Q: A loop tyrosine stands out on this target, a CHAP domain-containing protein, where a small binder lays its strands across the surface.

The target sequence is: MTKRLKAAAVAATLGFFALGAVPSTAKADEPYWQCVTFARMFSGINIFGDAWTWWRQAAANFRTGKAPETGSVLVFRPEGRMSRGHVAVVSDILTDRVVRVTHANWGGSRGKVEENVTVVDVSPSNDWSQVKVWYNPINDLGTTVYPTYGFIYKGARDAFDAGRQIAANVSAQGQH

The starting binder is: MTLTVEGIDSFYDDDDDEYIYNILFRNIDDGSFSLLNLFYKDDRLYKAELYFKGKYIEFELPEQ

The two are predicted to dock like this:
Amino acid sequence: MTKRLKAAAVAATLGFFALGAVPSTAKADEPYWQCVTFARMFSGINIFGDAWTWWRQAAANFRTGKAPETGSVLVFRPEGRMSRGHVAVVSDILTDRVVRVTHANWGGSRGKVEENVTVVDVSPSNDWSQVKVWYNPINDLGTTVYPTYGFIYKGARDAFDAGRQIAANVSAQGQH
Amino acid sequence: MTLTVEGIDSFYDDDDDEYIYNILFRNIDDGSFSLLNLFYKDDRLYKAELYFKGKYIEFELPEQ
């Protein structure tokens, strides 16, 4: 357990108040959420680190796949402004190509939780490798196509499935 | 009440040019979560947010 990191965080907070920090009227009803912090809390899938690394880390301890399940985590590949990737939790499945996700810190929604955001699979093979995401500023499906690794499922896995899943995940991240 | 730190995540926010730490706590007695956020600009801690028992409190240092 990283008790030194936890102690440092507490000490920094105490030092902050020793410098004369004062309570202020809050402007928002909710705190700032990063996508990984929210996804971990909301899904119960306990993976840490930058969002894109969740895919590699899942190989050992979780089932993964190319189709959504309610409560699963969709992992976006790093691209453009999402230099660390992104994670979103599947909150509803509408069709074989349309789901809703609940996630935080997406695009222009800095630190905000967005519930039940439409995500559409536009991949040729219906493998969710390429998706479009609802874009609130235009009140419509966004035009950007986002690449993904796939879905991480909650639940234990057996040793046979773990071996197959590791091989599949290595191939998805680029094999040598 | 027993709180555990579930994780510490950090992120650079390009829009406001700041680093934000999310420190997530879990109450192991009832499973509820609390969040402490620390905000840094120019390598200085200037703001904290606490979400605890459904209450939201923001703390700021005076501007220099």

What surrounds that tyrosine?

A: Target Y32 is ringed by binder I20, N22, N37, F39 and E49. To one side lie the target's charged R40 and R110, and to the other its hydrophobic F16, V22 and P23. Every structure here is computed, and every verdict on binding comes from a prediction, not a measurement. All edits are to the binder, and each variant is compared with the template, the best design so far.

Q: E60, on the binder's fifth strand, makes a backbone hydrogen bond with target V22. Does E60Q bind more tightly than the template?

A: No, just as tightly in the prediction. Glutamine keeps the bond, which needs no particular side chain.

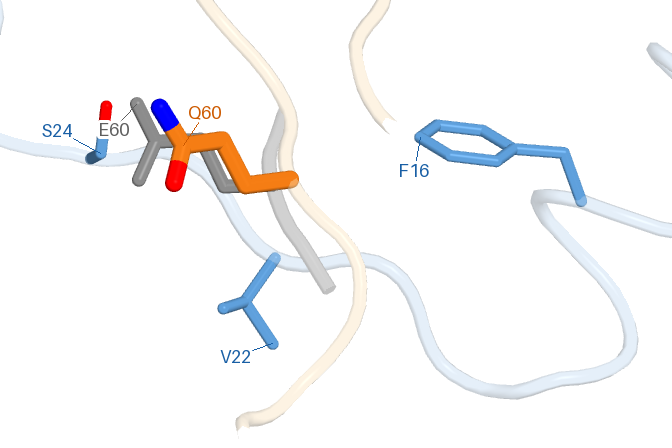
E60Q near target F16, V22 and S24, with the old side chain gray, the new one orange and target residues blue. These views use one predicted model apiece and draw its polar contacts as dashes; some don't hold up in repeat predictions, and the text doesn't count them.

Q: E6, on the first strand, grazes target F48, and Y21, on the second, grazes target Q34. How does E6D+Y21E stack up?

A: Roughly level, as modelled. D6 forms a salt bridge with target R40, while E21 finds no steady partner. The fifth strand loses its contacts with target V22, so gains and losses may cancel.

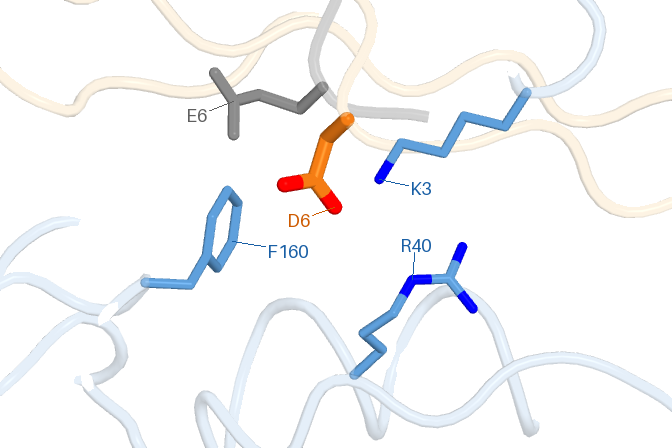
E6D with target K3, R40 and F160.

Q: E6G+L24H changes that peripheral E6 along with L24, which rests on target W33, T37 and M41. Does it help or harm?

A: It harms predicted binding severely, and no reliable placement emerges. Polar histidine may suit that largely hydrophobic patch poorly, and glycine may loosen the strand, but the effects can't be separated.

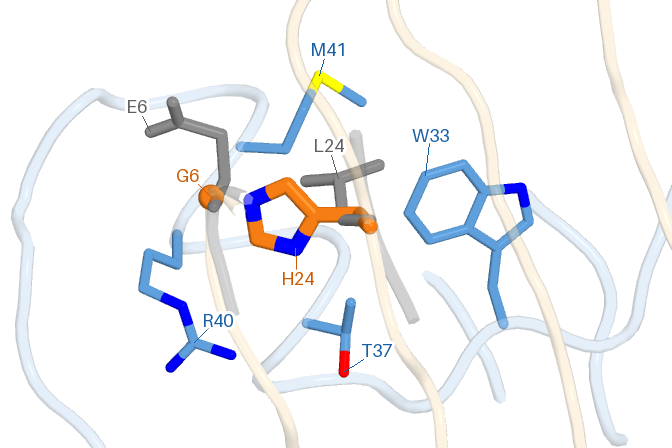
L24H and E6G with target W33, T37, R40 and M41.

Q: D13 hydrogen-bonds to target Y32 and pairs with target R110, while third-strand L36 brushes target T13. Does D13E+L36P bind more tightly?

A: No, it is predicted to bind far less tightly, and its position is uncertain. Proline lacks the backbone NH that strand pairing needs, making it a plausible cause, though the longer acid could also fit badly.

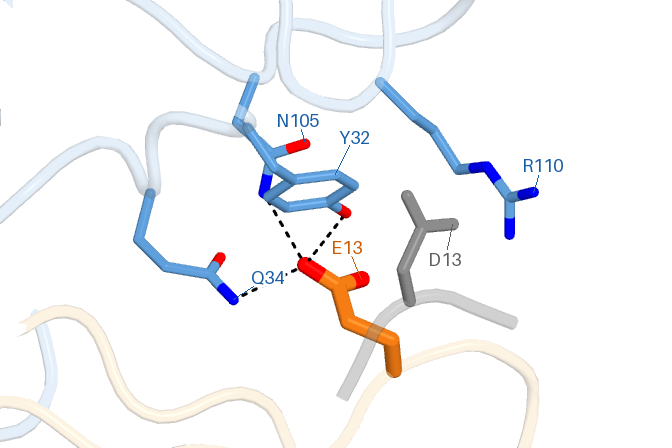
D13E with target Y32, Q34, N105 and R110.

Q: On the fourth strand, K47 skims target F16 and E49 hydrogen-bonds to the backbone of target Y32. Where does K47A+E49Q stand?

A: Behind the template in the prediction. Both contacts survive, and binder F59 trades target V22 for F16. The contacts don't clearly explain the drop.

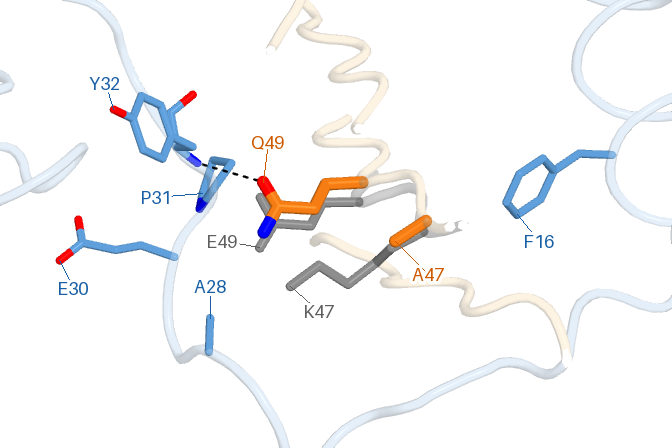
E49Q and K47A with target F16, E30, P31 and Y32.

Q: V5 has no steady target contact, while I20 lies against target Y32 and makes a backbone hydrogen bond to Q34. Is V5D+I20L a help or a harm?

A: A predicted harm, with no dependable binding arrangement. Both edits remove beta-branched residues, which favor strands, so the sheet may suffer as well as the fit against target Y32.

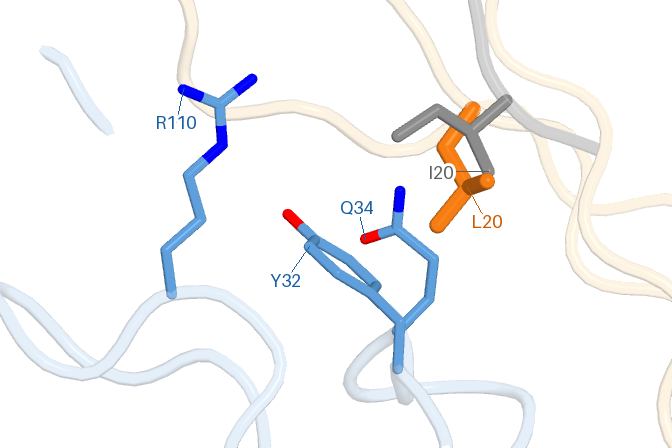
I20L with target Y32, Q34 and R110.

Q: E6V+Y51F alters E6, beside target F48, and Y51, which leans on target P31. Is binding tighter?

A: No, it is computed to be weaker. The binder shifts, leaving V6 grazing target M41 and F51 grazing target V113 and E115. Binder D9 loses target V36 and T37, and binder D13 loses its salt bridge to R110. Those losses may explain the result, but either edit could cause the shift.

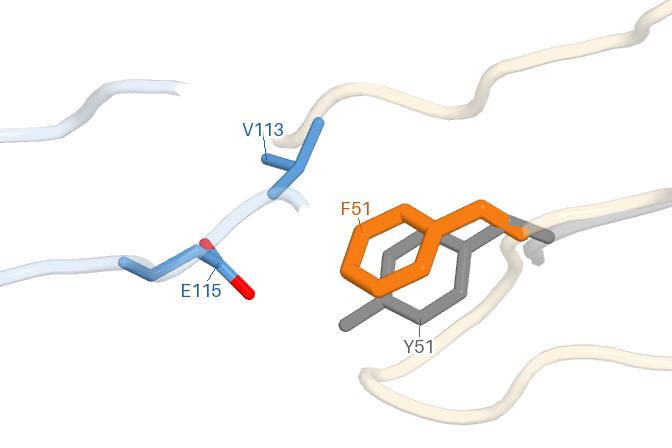
Y51F near target V113 and E115, with the old binder laid onto the new pose.

Q: Y56, on the fifth strand, sits against target A28, E30 and P31. How does Y56L compare?

A: It comes out ahead in predicted binding and becomes the template. Leucine keeps target E30 and P31 and touches A26 in place of A28, while binder I57 now meets target P23. The smaller side chain probably lets the strand settle closer to this loop.

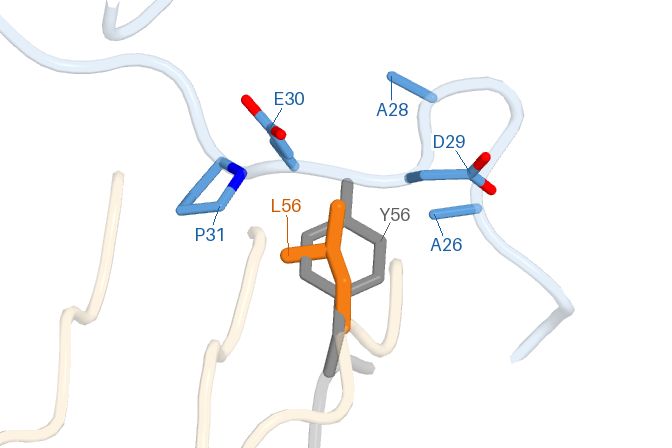
Y56L with target A26, A28, E30 and P31.

Q: L38, on the third strand, touches target A9 and T13. Does L38M help or harm?

A: Neither, really, in the model. Methionine keeps A9 and loses T13, suggesting that this helix contact tolerates some change in shape.

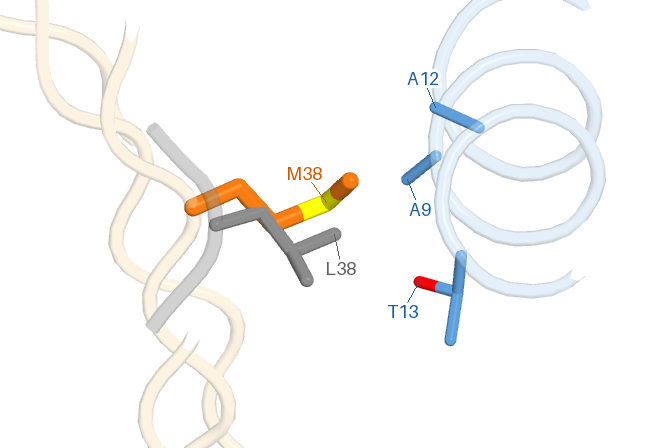
L38M with target A9, A12 and T13.

Q: F59 nestles against target F16, F17 and P23. Does F59Q tighten binding?

A: No, predicted binding is about the same. Glutamine still reaches both phenylalanines and touches target V22 instead of P23. Other contacts come and go, including a lost backbone bond between binder E58 and target S24. An aromatic ring seems dispensable here.

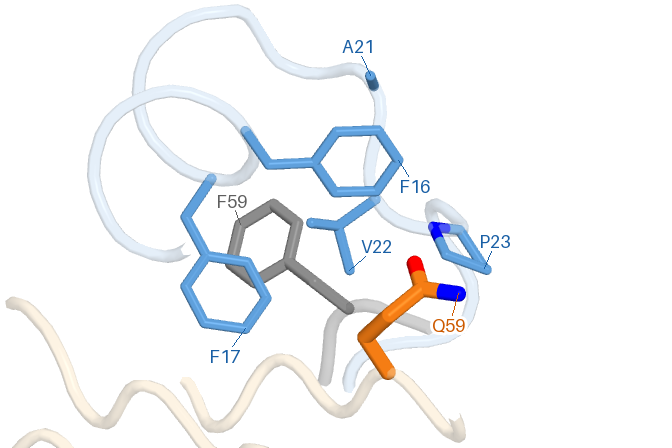
F59Q with target F16, F17, V22 and P23.

Q: Y12 lightly touches target R84, and A48 lightly touches target F16. How does Y12I+A48S fare?

A: It falls behind in the prediction. Neither new residue holds a steady contact. Binder D16 loses its salt bridge to target R110, binder L45 leaves target F16, and binder E60 loses its bond to target V22. Some new hydrophobic contacts appear, apparently too little to compensate.

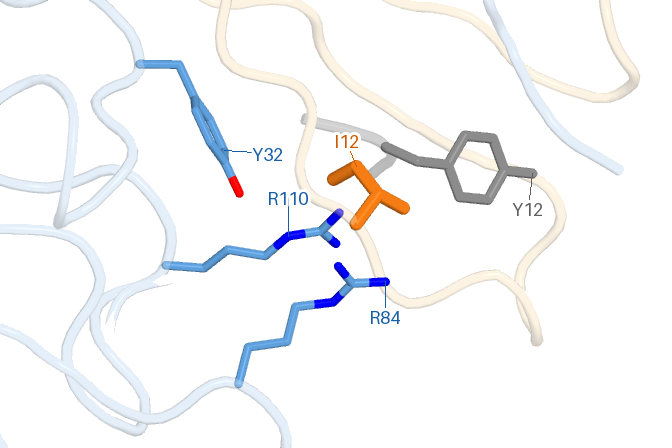
Y12I with target Y32, R84 and R110.

Q: Y46, on the fourth strand, only just reaches target F16. Is Y46L helpful or harmful?

A: Neither, as computed. Leucine is just as marginal, which probably explains it, although binder D15 gains a salt bridge to target R81 and binder L56 a backbone bond to target A26.

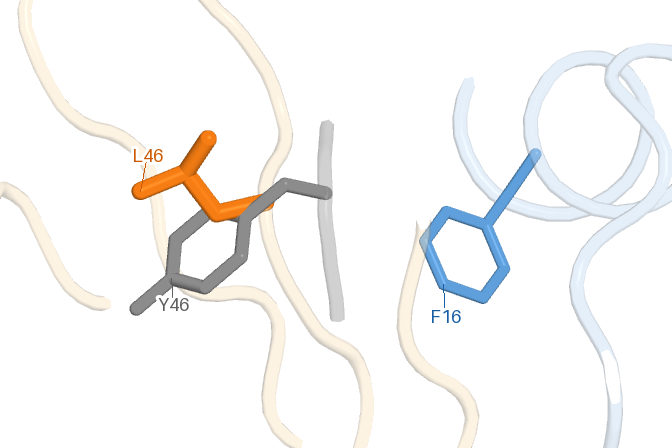
Y46L with target F16.

Q: In this template, Y21 rests on target A9. Does Y21R bind more tightly?

A: No, it is expected to bind just as tightly. Arginine leaves A9 and grazes target Q34. Binder M1 and L3 pick up target L5 while some packing around target F17 and P23 goes, perhaps an even trade.

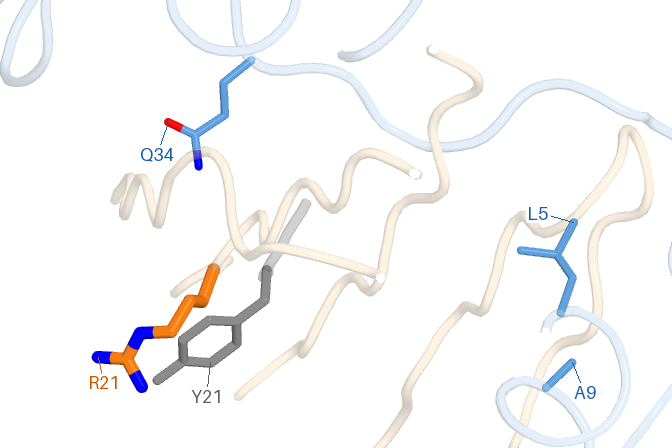
Y21R with target L5, A9 and Q34.

Q: How does F59M stack up, replacing the ring that meets target F16, F17 and P23?

A: Roughly level in the prediction. Methionine covers the same residues, so a flexible hydrophobic chain seems an adequate substitute, even though binder E60 loses its backbone bond.

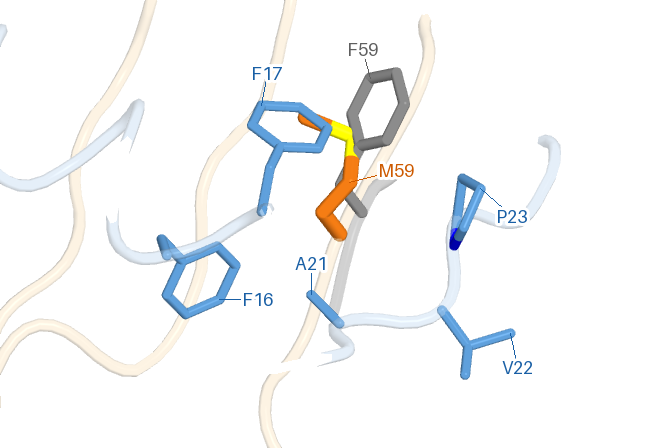
F59M with target F16, F17 and P23.

Q: E60L replaces the glutamate whose backbone bonds to target V22. Does it help or harm?

A: Neither, by prediction. Leucine merely brushes target F16, A21 and V22, the bond goes, and binder L61 loses target A21. As with glutamine, the side chain here seems to matter little.

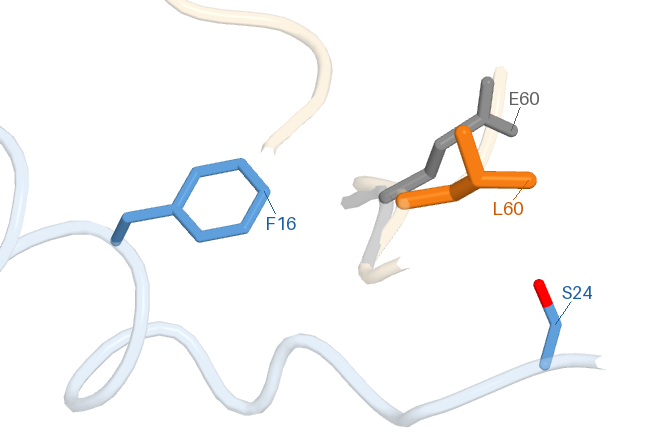
E60L with target F16 and S24.

Q: F11, on the first strand, lies on target Q34. Is F11M a tighter binder?

A: No, the model has it about equal. Methionine keeps Q34 and adds target Y32, so its reach may make up for the lost ring.

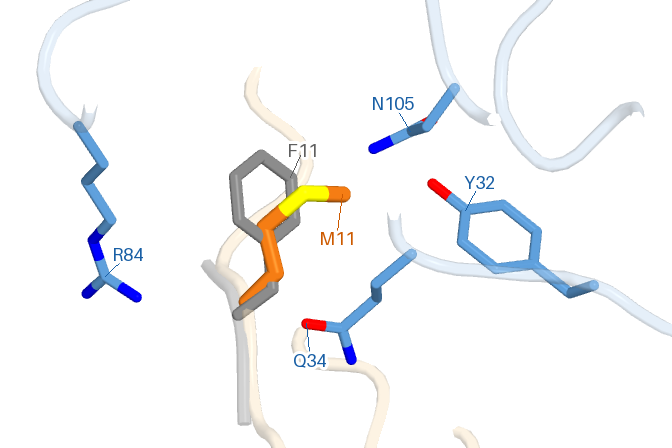
F11M with target Y32, Q34, R84 and N105.

Q: D16, in a binder loop, forms a salt bridge with target R110, and F59 contacts target F16, F17 and P23. Where does D16E+F59W land?

A: Ahead in predicted binding, and both edits join the template. Tryptophan keeps those contacts and extends to target A21 and V22. E16 now lies against target R110, binder E18 takes up a salt bridge to it, and binder D15 pairs with target R81. Wider hydrophobic coverage, rearranged charges or both could be responsible.

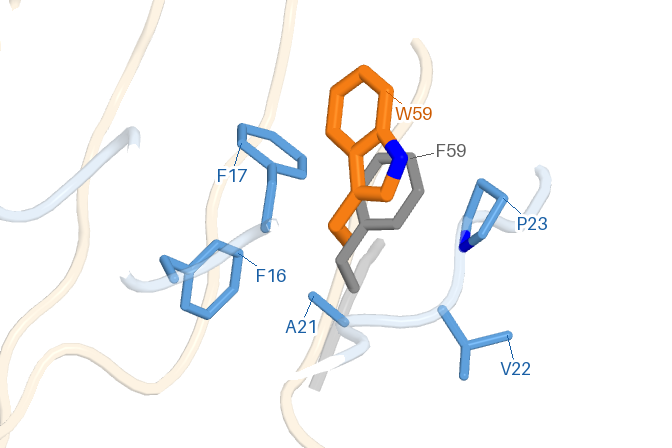
F59W with target F16, F17, A21, V22 and P23.

Q: G7, on the first strand, barely reaches target F48, and L61 sits on target F16, L19 and A21. Does G7S+L61F help or harm?

A: It helps predicted binding, and both edits are kept. Serine hydrogen-bonds to target R40 and may stiffen the strand. Phenylalanine meets the same residues as leucine, possibly filling the space better. Neither edit can take sole credit.

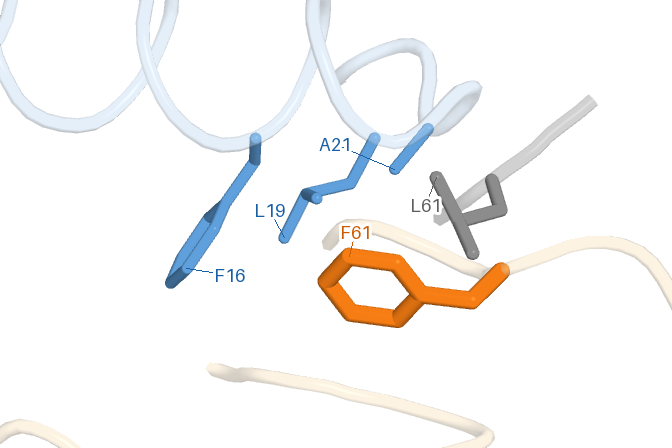
L61F with target F16, L19 and A21.

Q: Which design is best overall?

A: The one carrying G7S+D16E+Y56L+F59W+L61F, which is predicted to bind far better than the start, with a confidently modelled interface.

Its sequence is: MTLTVESIDSFYDDDEDEYIYNILFRNIDDGSFSLLNLFYKDDRLYKAELYFKGKLIEWEFPEQ

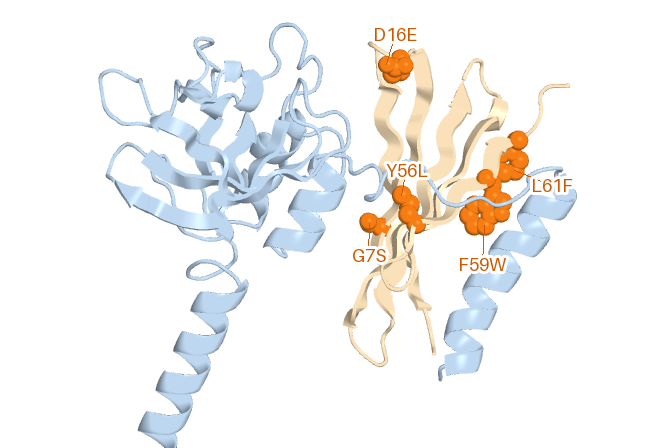
The final complex, with the target pale blue, the binder pale orange and the changed side chains as orange spheres.

Q: What does this target want from a binder?

A: The predictions favor a sheet that grips target P31 through Q34. Binder N22, N37 and E49 hydrogen-bond to the backbone there, while I20, L35, F39 and Y51 pack against the side chains. Binder L24 and F33 give target M41 hydrophobic cover. The target's arginines suit acidic or polar partners: binder D9 and S7 for R40, and D13 and E18 for R110. Many of these roles are inferred from the structures alone.

Along the fifth strand, the predictions favor leucine at 56, the only gain traced to a single edit. Large aromatics at 59 and 61, over target F16 through P23, each feature in an improved pair. Binder positions 11, 38, 46 and 60 tolerate the substitutions tried.

The changes to avoid are less certain, because every losing variant carries paired edits. The main suspects are proline or added glycine within a strand, a polar residue at binder 24, loss of beta-branching at binder 5 or 20, and anything that pulls binder D9 and D13 from their partners.